A minibinder against a Bacteroidota protein-tyrosine-phosphatase

We begin with a 66-residue minibinder that lays its first helix across surface loops of its target, a protein-tyrosine-phosphatase from Bacteroidota. Every structure and outcome here is a computed prediction, untested by experiment.

The target: MKVLFVCLGNICRSPLAEAIFKEKLRQRGLAKNYVADSCGTSNYNLGDDPDPRTIRSARKNDIPIQHIARQLRDADFEEFDLILAMDANNLRNIQSRTRPEGRSKVKLMRSYDPSGEGDVPDPYYGNEKDFDEVFEILERSVENLIEQLTKTRAKS

The starting design: QLPKGKFSNEEDLEEFYRDHLDRMRRKFGPEEIDEDRPPASFNEAQRKAFEELLEYRERKLAELRR

The two are predicted to dock like this:
């Protein structure tokens, strides 16, 4: 199962979602069953590490994070089984790049949020509390995603 | 915080700039943001963020035009 997390710049939200996903799978002994990556809809931050505030948020919660920002590629639509957009703008951008037949694999991250649908807010112009909120949203959304993925595939 | 790398062309830089203006509008208020001037409703910190973004854009634009 290959999962791709997508935001605008690939420095604040999507690398954190990827890191949380990998760590939760590692803790469950399932890391070998999944491939995870993240990218941006833009080319703004190519080659950059995650935002220092994102790195601090991951460290506060004992989540290893290491990523180099990259842009969404056409090949990603063939390679990944599930593509998760952080917000509606990301979703619209991704869908404009994929053929209608491929749109079923593209979903909002918070479609897995048991607390309610919506956007993972863009924390870029926010403060530490905004980054903490992003972490909380991603943590619970990713937890529920993994529960759904493992229930469906446990019998396969 | 702002990208360290270079933009390939002016169109990419302008798309980046307009996306960042939209991110400010979504965070700081619903008011449409003039590309050249911060809204009068911005407080000092918000005006500083706008001015830093505009200066960044001008510097990157100058690099592209060399």
């Amino acid at each position: 199962m290959k999962v791709l997390f997508v935001c605008l710049g690939n420095i604040c939200r999507s690398p954190l979602a990827e890191a949380i996903f990998k760590e939760k799978l590692r803790q469950r002994g399932l890391a070998k069953n999944y491939v995870a990556d993240s990218c941006g809809t833009s080319n703004y931050n190519l080659g950059d590490d995650p935002d220092p505030r994102t790195i601090r948020s991951a460290r506060k919660n004992d989540i290893p994070i290491q990523h180099i920002a990259r842009q969404l590629r056409d090949a990603d639509f063939e390679e990944f089984d599930l593509i998760l957009a952080m917000d509606a703008n990301n979703l619209r951008n991704i869908q404009s790049r994929t053929r209608p037949e491929g749109r079923s694999k593209v979903k909002l991250m918070r479609s897995y949020d048991p607390s309610g649908e919506g956007d993972v807010p863009d924390p870029y112009y926010g403060n530490e509390k905004d980054f903490d909120e992003v972490f909380e949203i991603l943590e619970r959304s990713v937890e529920n995603l993994i529960e759904q993925l493992t229930k469906t595939r446990a019998k396969s | 915080q702002l990208p360290k790398g270079k933009f390939s062309n002016e169109e990419d830089l302008e798309e980046f700039y307009r996306d960042h203006l939209d991110r400010m509008r979504r965070k700081f208020g619903p008011e449409e943001i003039d590309e050249d001037r911060p809204p009068a409703s911005f407080n000092e910190a918000q005006r500083k963020a706008f001015e830093e973004l505009l200066e960044y854009r001008e510097r990157k634009l100058a690099e592209l035009r060399r």

The binder's Pro3, Glu15, Phe16 and Asp19 gather around target Tyr44. Further along, its His20, Arg23, Met24, Lys27 and Phe28 surround target Tyr125, while its first two residues hydrogen-bond to target Tyr124. Each round swaps binder residues in the working design, meaning the best one so far.

Round one changes glutamate 15 to glutamine, in the first helix, where the glutamate makes a backbone hydrogen bond to target Tyr44. The swap is predicted to boost binding, and we keep it. Gln15 only grazes that tyrosine, so the contacts don't explain the gain.

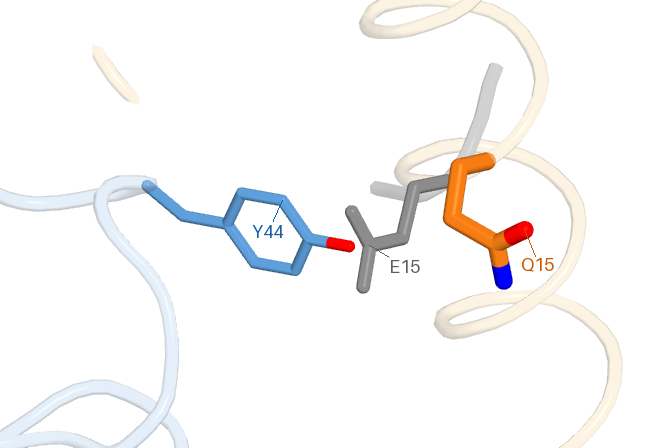
Glutamate 15 to glutamine beside target Tyr44, with the old side chain gray, the new one orange and the target blue. Dashes in these pictures mark polar contacts in a single prediction; the description keeps to bonds found in a majority of the models.

Round two changes arginine 26 to glutamine and leucine 53 to proline. The old residues brush target Asn89 and Tyr125, respectively. The pair is expected to make the binder less potent, and is dropped. The pose shifts: Gln26 skims target Pro121 and Asp122, and binder Lys4 gains a salt bridge to target Asp48, but binder His20 and Phe28 lose their tyrosine packing. Proline may distort the second helix, though neither swap is tested alone.

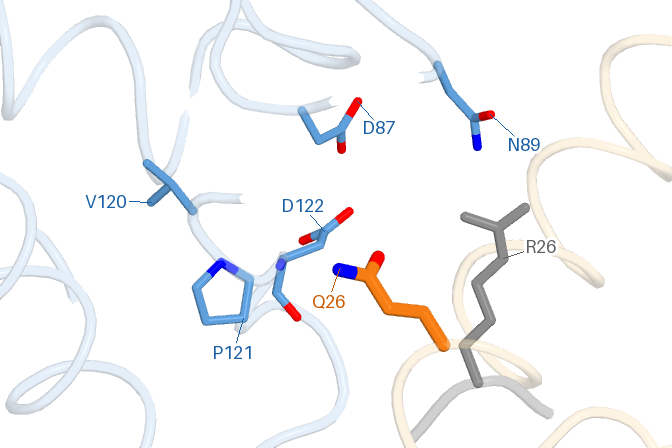
Arginine 26 to glutamine, near target Asn89, Pro121 and Asp122.

Round three changes glutamine 1 to tryptophan, leucine 2 to methionine and phenylalanine 16 to tryptophan. Gln1 makes a backbone hydrogen bond to target Tyr124, Leu2 brushes it, and Phe16 rests against target Tyr44. By computation, this looks like a large downgrade, and we discard it. The binder cannot be placed reliably, perhaps because the tryptophans are too bulky.

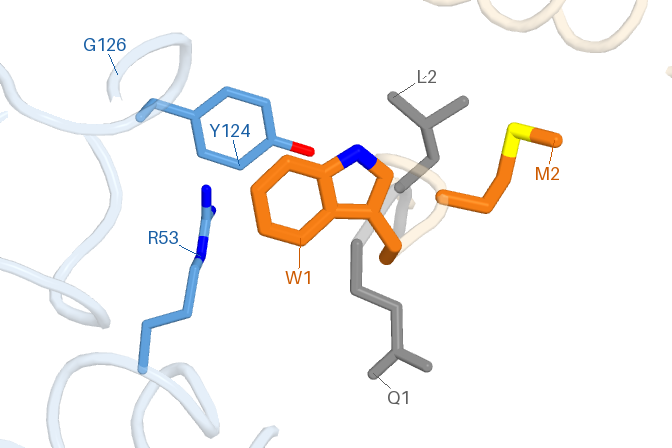
Glutamine 1 to tryptophan and leucine 2 to methionine, laid onto the earlier pose near target Tyr124.

Round four changes serine 8 to arginine, asparagine 9 to serine, lysine 27 to threonine and arginine 66 to glutamine. Only Lys27 has steady contacts, lying against target Tyr125 and pairing with target Asp130; the others sit in loops. Together, the swaps are a predicted improvement for binding, and all stay. Thr27 keeps the tyrosine contact without the salt bridge, which therefore seems dispensable. Arg8 grazes target Asn43, and binder Gln1 picks up target Ile11 and Asn45. We cannot credit any single swap.

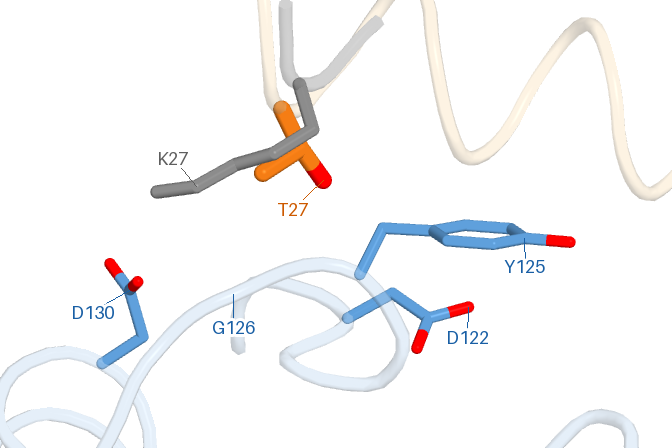
Lysine 27 to threonine, near target Tyr125 and Asp130.

Round five changes glycine 5 to methionine, arginine 26 to glutamine and threonine 27 to alanine. Gly5, in the opening loop, has no steady partner, Arg26 lies near target Arg92, and Thr27 meets target Tyr125. The modelled interface is likely better than the working design's, so all three carry forward. Met5 settles against target Tyr44, Gln26 hydrogen-bonds to the backbone of target Asp122, and Ala27 still reaches Tyr125. Binder Asp19 gains target Leu8, while binder Gln1 and Pro3 lose contacts. New nonpolar packing and less repulsion between positive charges may both help.

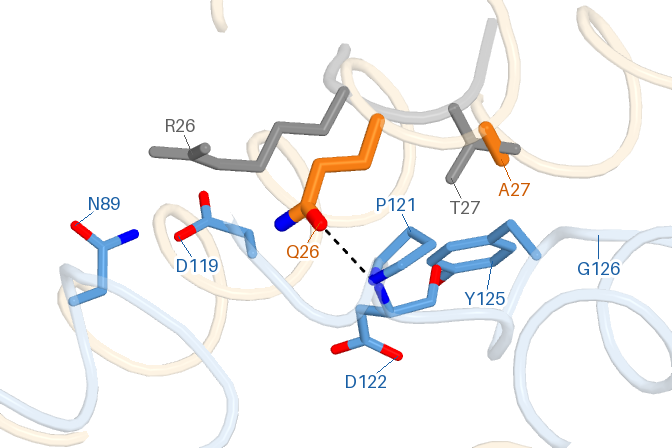
Threonine 27 to alanine and arginine 26 to glutamine, near target Asp122 and Tyr125.

Round six changes methionine 5 to proline, glutamine 15 to glutamate and aspartate 19 to arginine. All three touch target Tyr44, Gln15 faintly and Asp19 with a hydrogen bond. The swaps produce a large predicted loss in binding and are dropped. No dependable pose emerges; plausibly, a long cation cannot replace a short hydrogen-bond acceptor, though the other swaps may contribute.

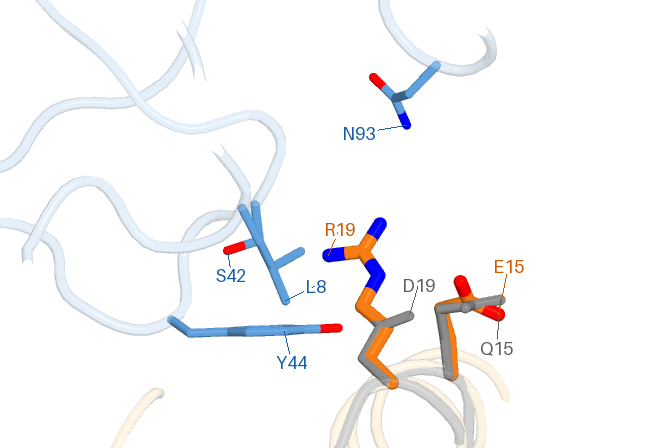
Aspartate 19 to arginine and glutamine 15 to glutamate, laid onto the earlier pose near target Leu8 and Tyr44.

Round seven changes methionine 24 to leucine, where the helix presses on target Tyr125. The swap is predicted to impair binding, so methionine stays. Leucine touches the same ring, leaving the loss unexplained by contacts, although a flexible, unbranched chain may fit more closely.

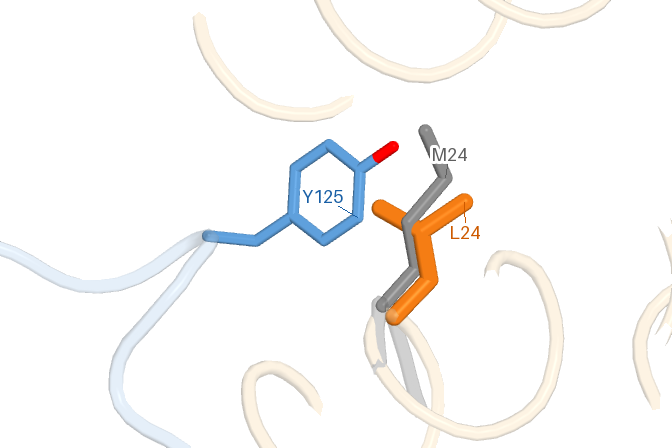
Methionine 24 to leucine, beside target Tyr125.

Round eight changes leucine 2 to methionine, phenylalanine 16 to arginine and alanine 27 to leucine. Leu2 skims target Tyr124 and Tyr125, Phe16 holds target Tyr44, and Ala27 meets Tyr125. These are expected to leave the binder far less potent, and we keep none. Its placement becomes uncertain, possibly because a charge replaces an aromatic partner of Tyr44.

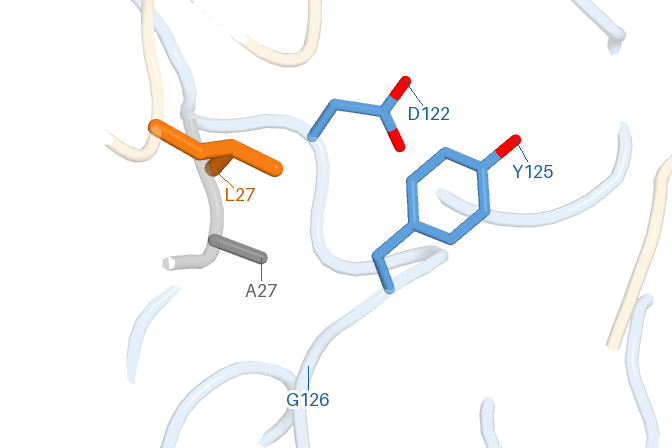
Alanine 27 to leucine, near target Asp122 and Tyr125.

Round nine changes proline 3 to lysine, aspartate 19 to valine and phenylalanine 28 to methionine. Pro3 brushes target Tyr44, Asp19 hydrogen-bonds to it, and Phe28 leans on target Tyr125. In the model this looks like a large downgrade, and is set aside. Lys3 finds no steady partner, Val19 meets Tyr44 without a hydrogen bond, and Met28 hardly reaches Tyr125. Binder Gln1 and Phe16 also lose backbone hydrogen bonds, suggesting that both tyrosine patches loosen.

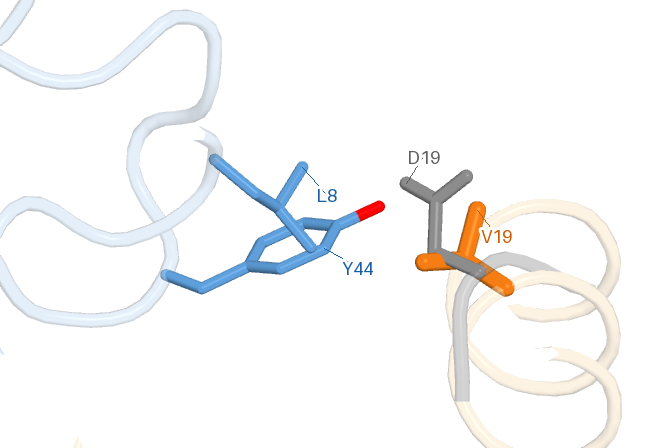
Aspartate 19 to valine, near target Leu8 and Tyr44.

Round ten changes phenylalanine 16 to isoleucine and histidine 20 to phenylalanine. Phe16 lies against target Tyr44; His20 contacts target Tyr124 and hydrogen-bonds to target Tyr125. The pair is a major predicted setback for binding, and is dropped. There is no trustworthy pose to inspect, but phenylalanine cannot hydrogen-bond as a histidine ring does, which may matter.

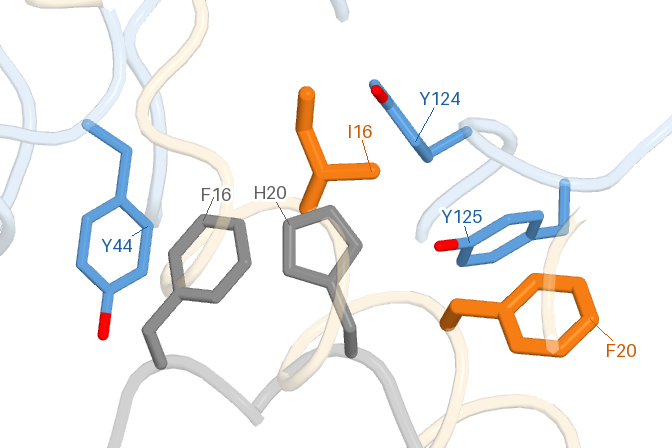
Histidine 20 to phenylalanine and phenylalanine 16 to isoleucine, laid onto the earlier pose near target Tyr44, Tyr124 and Tyr125.

Round eleven changes phenylalanine 16 to histidine and leucine 53 to glutamate. Phe16 holds target Tyr44, while Leu53 just reaches target Tyr125. The computed interface is likely far worse than that of the working design, which stands. The binder finds no clear placement; polar replacements might weaken both the interface and its own fold.

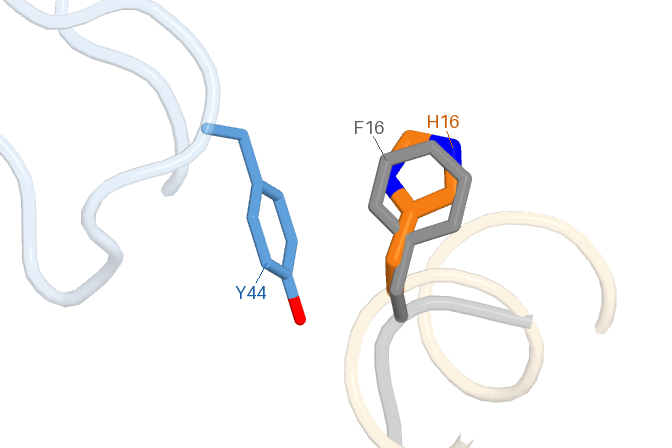
Phenylalanine 16 to histidine, laid onto the earlier pose beside target Tyr44.

Round twelve changes aspartate 19 to glycine, histidine 20 to tyrosine, methionine 24 to arginine and phenylalanine 28 to asparagine. Asp19 contacts target Leu8 and Tyr44, and the rest surround target Tyr125. The swaps produce a steep loss in predicted binding, and none survives. No reliable pose remains, perhaps because glycine loosens the helix while Tyr125 loses nonpolar neighbours.

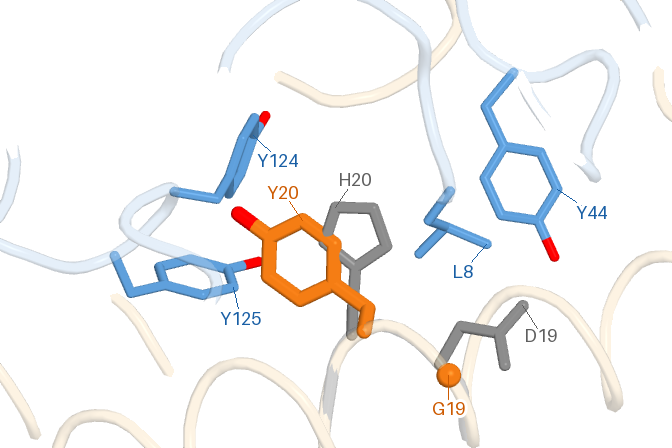
Histidine 20 to tyrosine and aspartate 19 to glycine, laid onto the earlier pose near target Tyr44 and Tyr125.

Round thirteen changes phenylalanine 16 to alanine, aspartate 19 to tyrosine, histidine 20 to tyrosine and phenylalanine 28 to aspartate. The first two hold target Tyr44, the others target Tyr125. The set is predicted to impair binding severely, and is discarded. The pose is again unresolved, plausibly because both patches are disturbed at once.

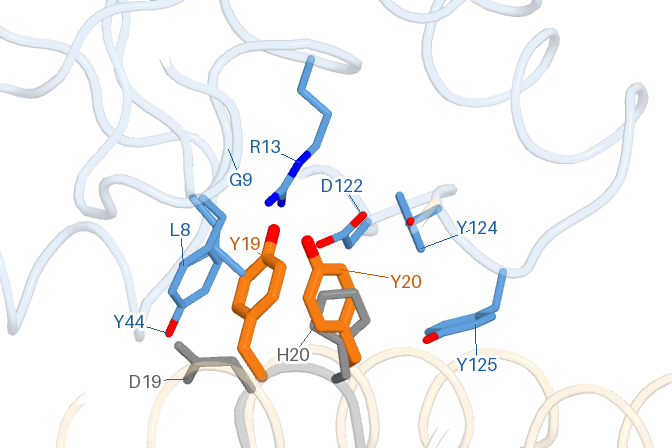
Aspartate 19 to tyrosine and histidine 20 to tyrosine, laid onto the earlier pose near target Tyr44 and Tyr125.

Round fourteen changes methionine 5 to arginine, where the opening loop rests on target Tyr44. This is expected to render the binder less potent, so methionine remains. Arg5 merely grazes target Leu46, suggesting that the lost packing against the tyrosine is useful.

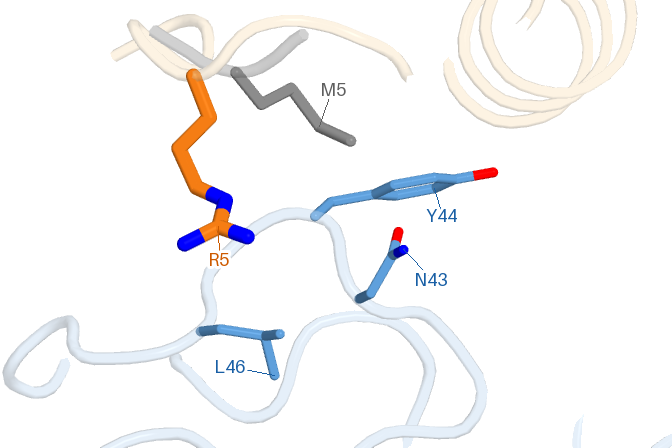
Methionine 5 to arginine, near target Tyr44 and Leu46.

Round fifteen changes phenylalanine 16 to methionine, arginine 23 to valine and phenylalanine 28 to leucine. The phenylalanines meet target Tyr44 and Tyr125, while Arg23 spans target Leu8, Tyr124 and Tyr125 and forms a salt bridge with target Asp122. Computationally, this looks like a downgrade, and we leave it. Met16 preserves the Tyr44 contacts, but Val23 only rests against Asp122 and Tyr125, and Leu28 disengages. The lost salt bridge and reach probably outweigh new packing by binder Pro3 and Met5.

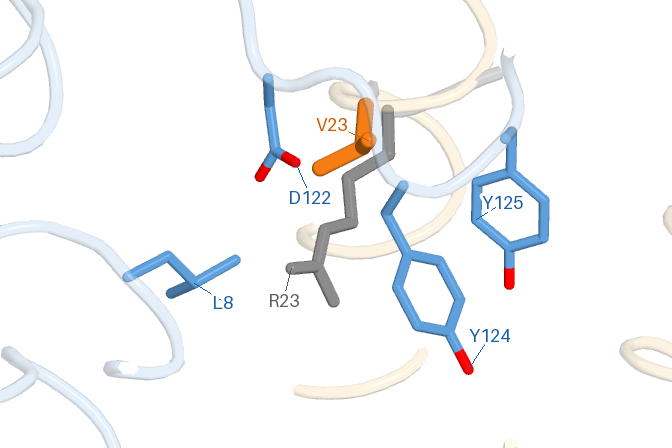
Arginine 23 to valine, near target Leu8, Asp122, Tyr124 and Tyr125.

Round sixteen changes glutamine 26 to valine and aspartate 34 to proline. Gln26 hydrogen-bonds to the backbone of target Asp122; Asp34, in a loop, has no steady target contact. The pair is a predicted improvement for binding, and both are kept. Val26 trades the hydrogen bond for packing against target Pro121. That nonpolar match may help, as may a loop stiffened by proline.

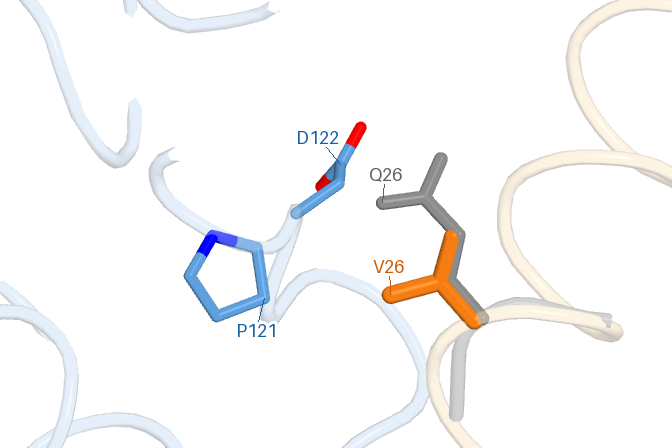
Glutamine 26 to valine, near target Pro121 and Asp122.

Round seventeen changes glutamine 15 to tyrosine, at a position lightly touching target Tyr44. The modelled interface is likely far worse than the working design's, so glutamine stays. Tyr15 also touches only lightly, but binder Phe16 and Asp19 lose their hydrogen bonds to Tyr44, despite extra packing from the opening loop. The bulky ring may unsettle its neighbours.

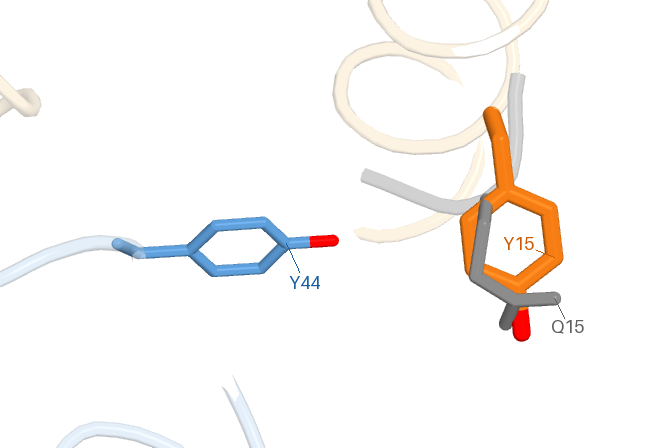
Glutamine 15 to tyrosine, beside target Tyr44.

Round eighteen changes proline 3 to leucine and aspartate 19 to leucine. Pro3 skims target Tyr44, while Asp19 hydrogen-bonds to it and touches target Leu8. The swaps produce a large predicted loss in binding, and are dropped. Leu3 has no steady partner, and Leu19 keeps the packing without the hydrogen bond. Binder Gln1 and Phe16 lose backbone hydrogen bonds too, so packing alone seems insufficient here.

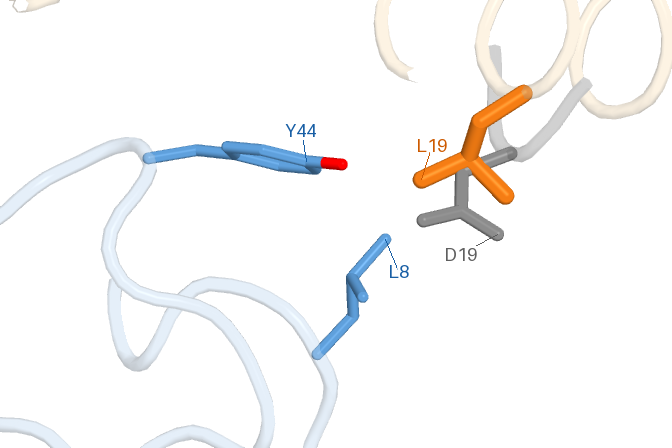
Aspartate 19 to leucine, near target Leu8 and Tyr44.

The best design overall comes from round sixteen and is predicted to bind far better than the start, with a confidently modelled interface. It carries Met5, Arg8, Ser9, Gln15, Val26, Ala27, Pro34 and Gln66.

Its sequence: QLPKMKFRSEEDLEQFYRDHLDRMRVAFGPEEIPEDRPPASFNEAQRKAFEELLEYRERKLAELRQ

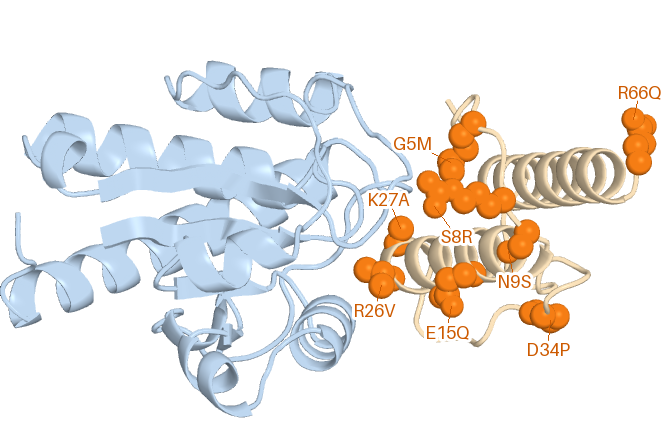
The final complex, with the target pale blue, the binder pale orange and side chains that differ from the start as orange spheres.

So what does this target want? Around its Tyr44, the predictions favor a binder with nonpolar Met5, aromatic Phe16 and short, hydrogen-bonding Asp19, with glutamine at 15. Around its Tyr124 and Tyr125, they favor the binder's hydrogen-bonding His20, flexible Met24 and aromatic Phe28, with Arg23 pairing with target Asp122. Small nonpolar side chains appear to suit binder positions 26 and 27.

The predictions argue against tyrosine at 15, arginine at 5 and leucine at 24, each tested alone. Less directly, since those swaps come in groups, they warn against proline in the second helix and against stripping the rings and hydrogen bonds that hold the target's tyrosines.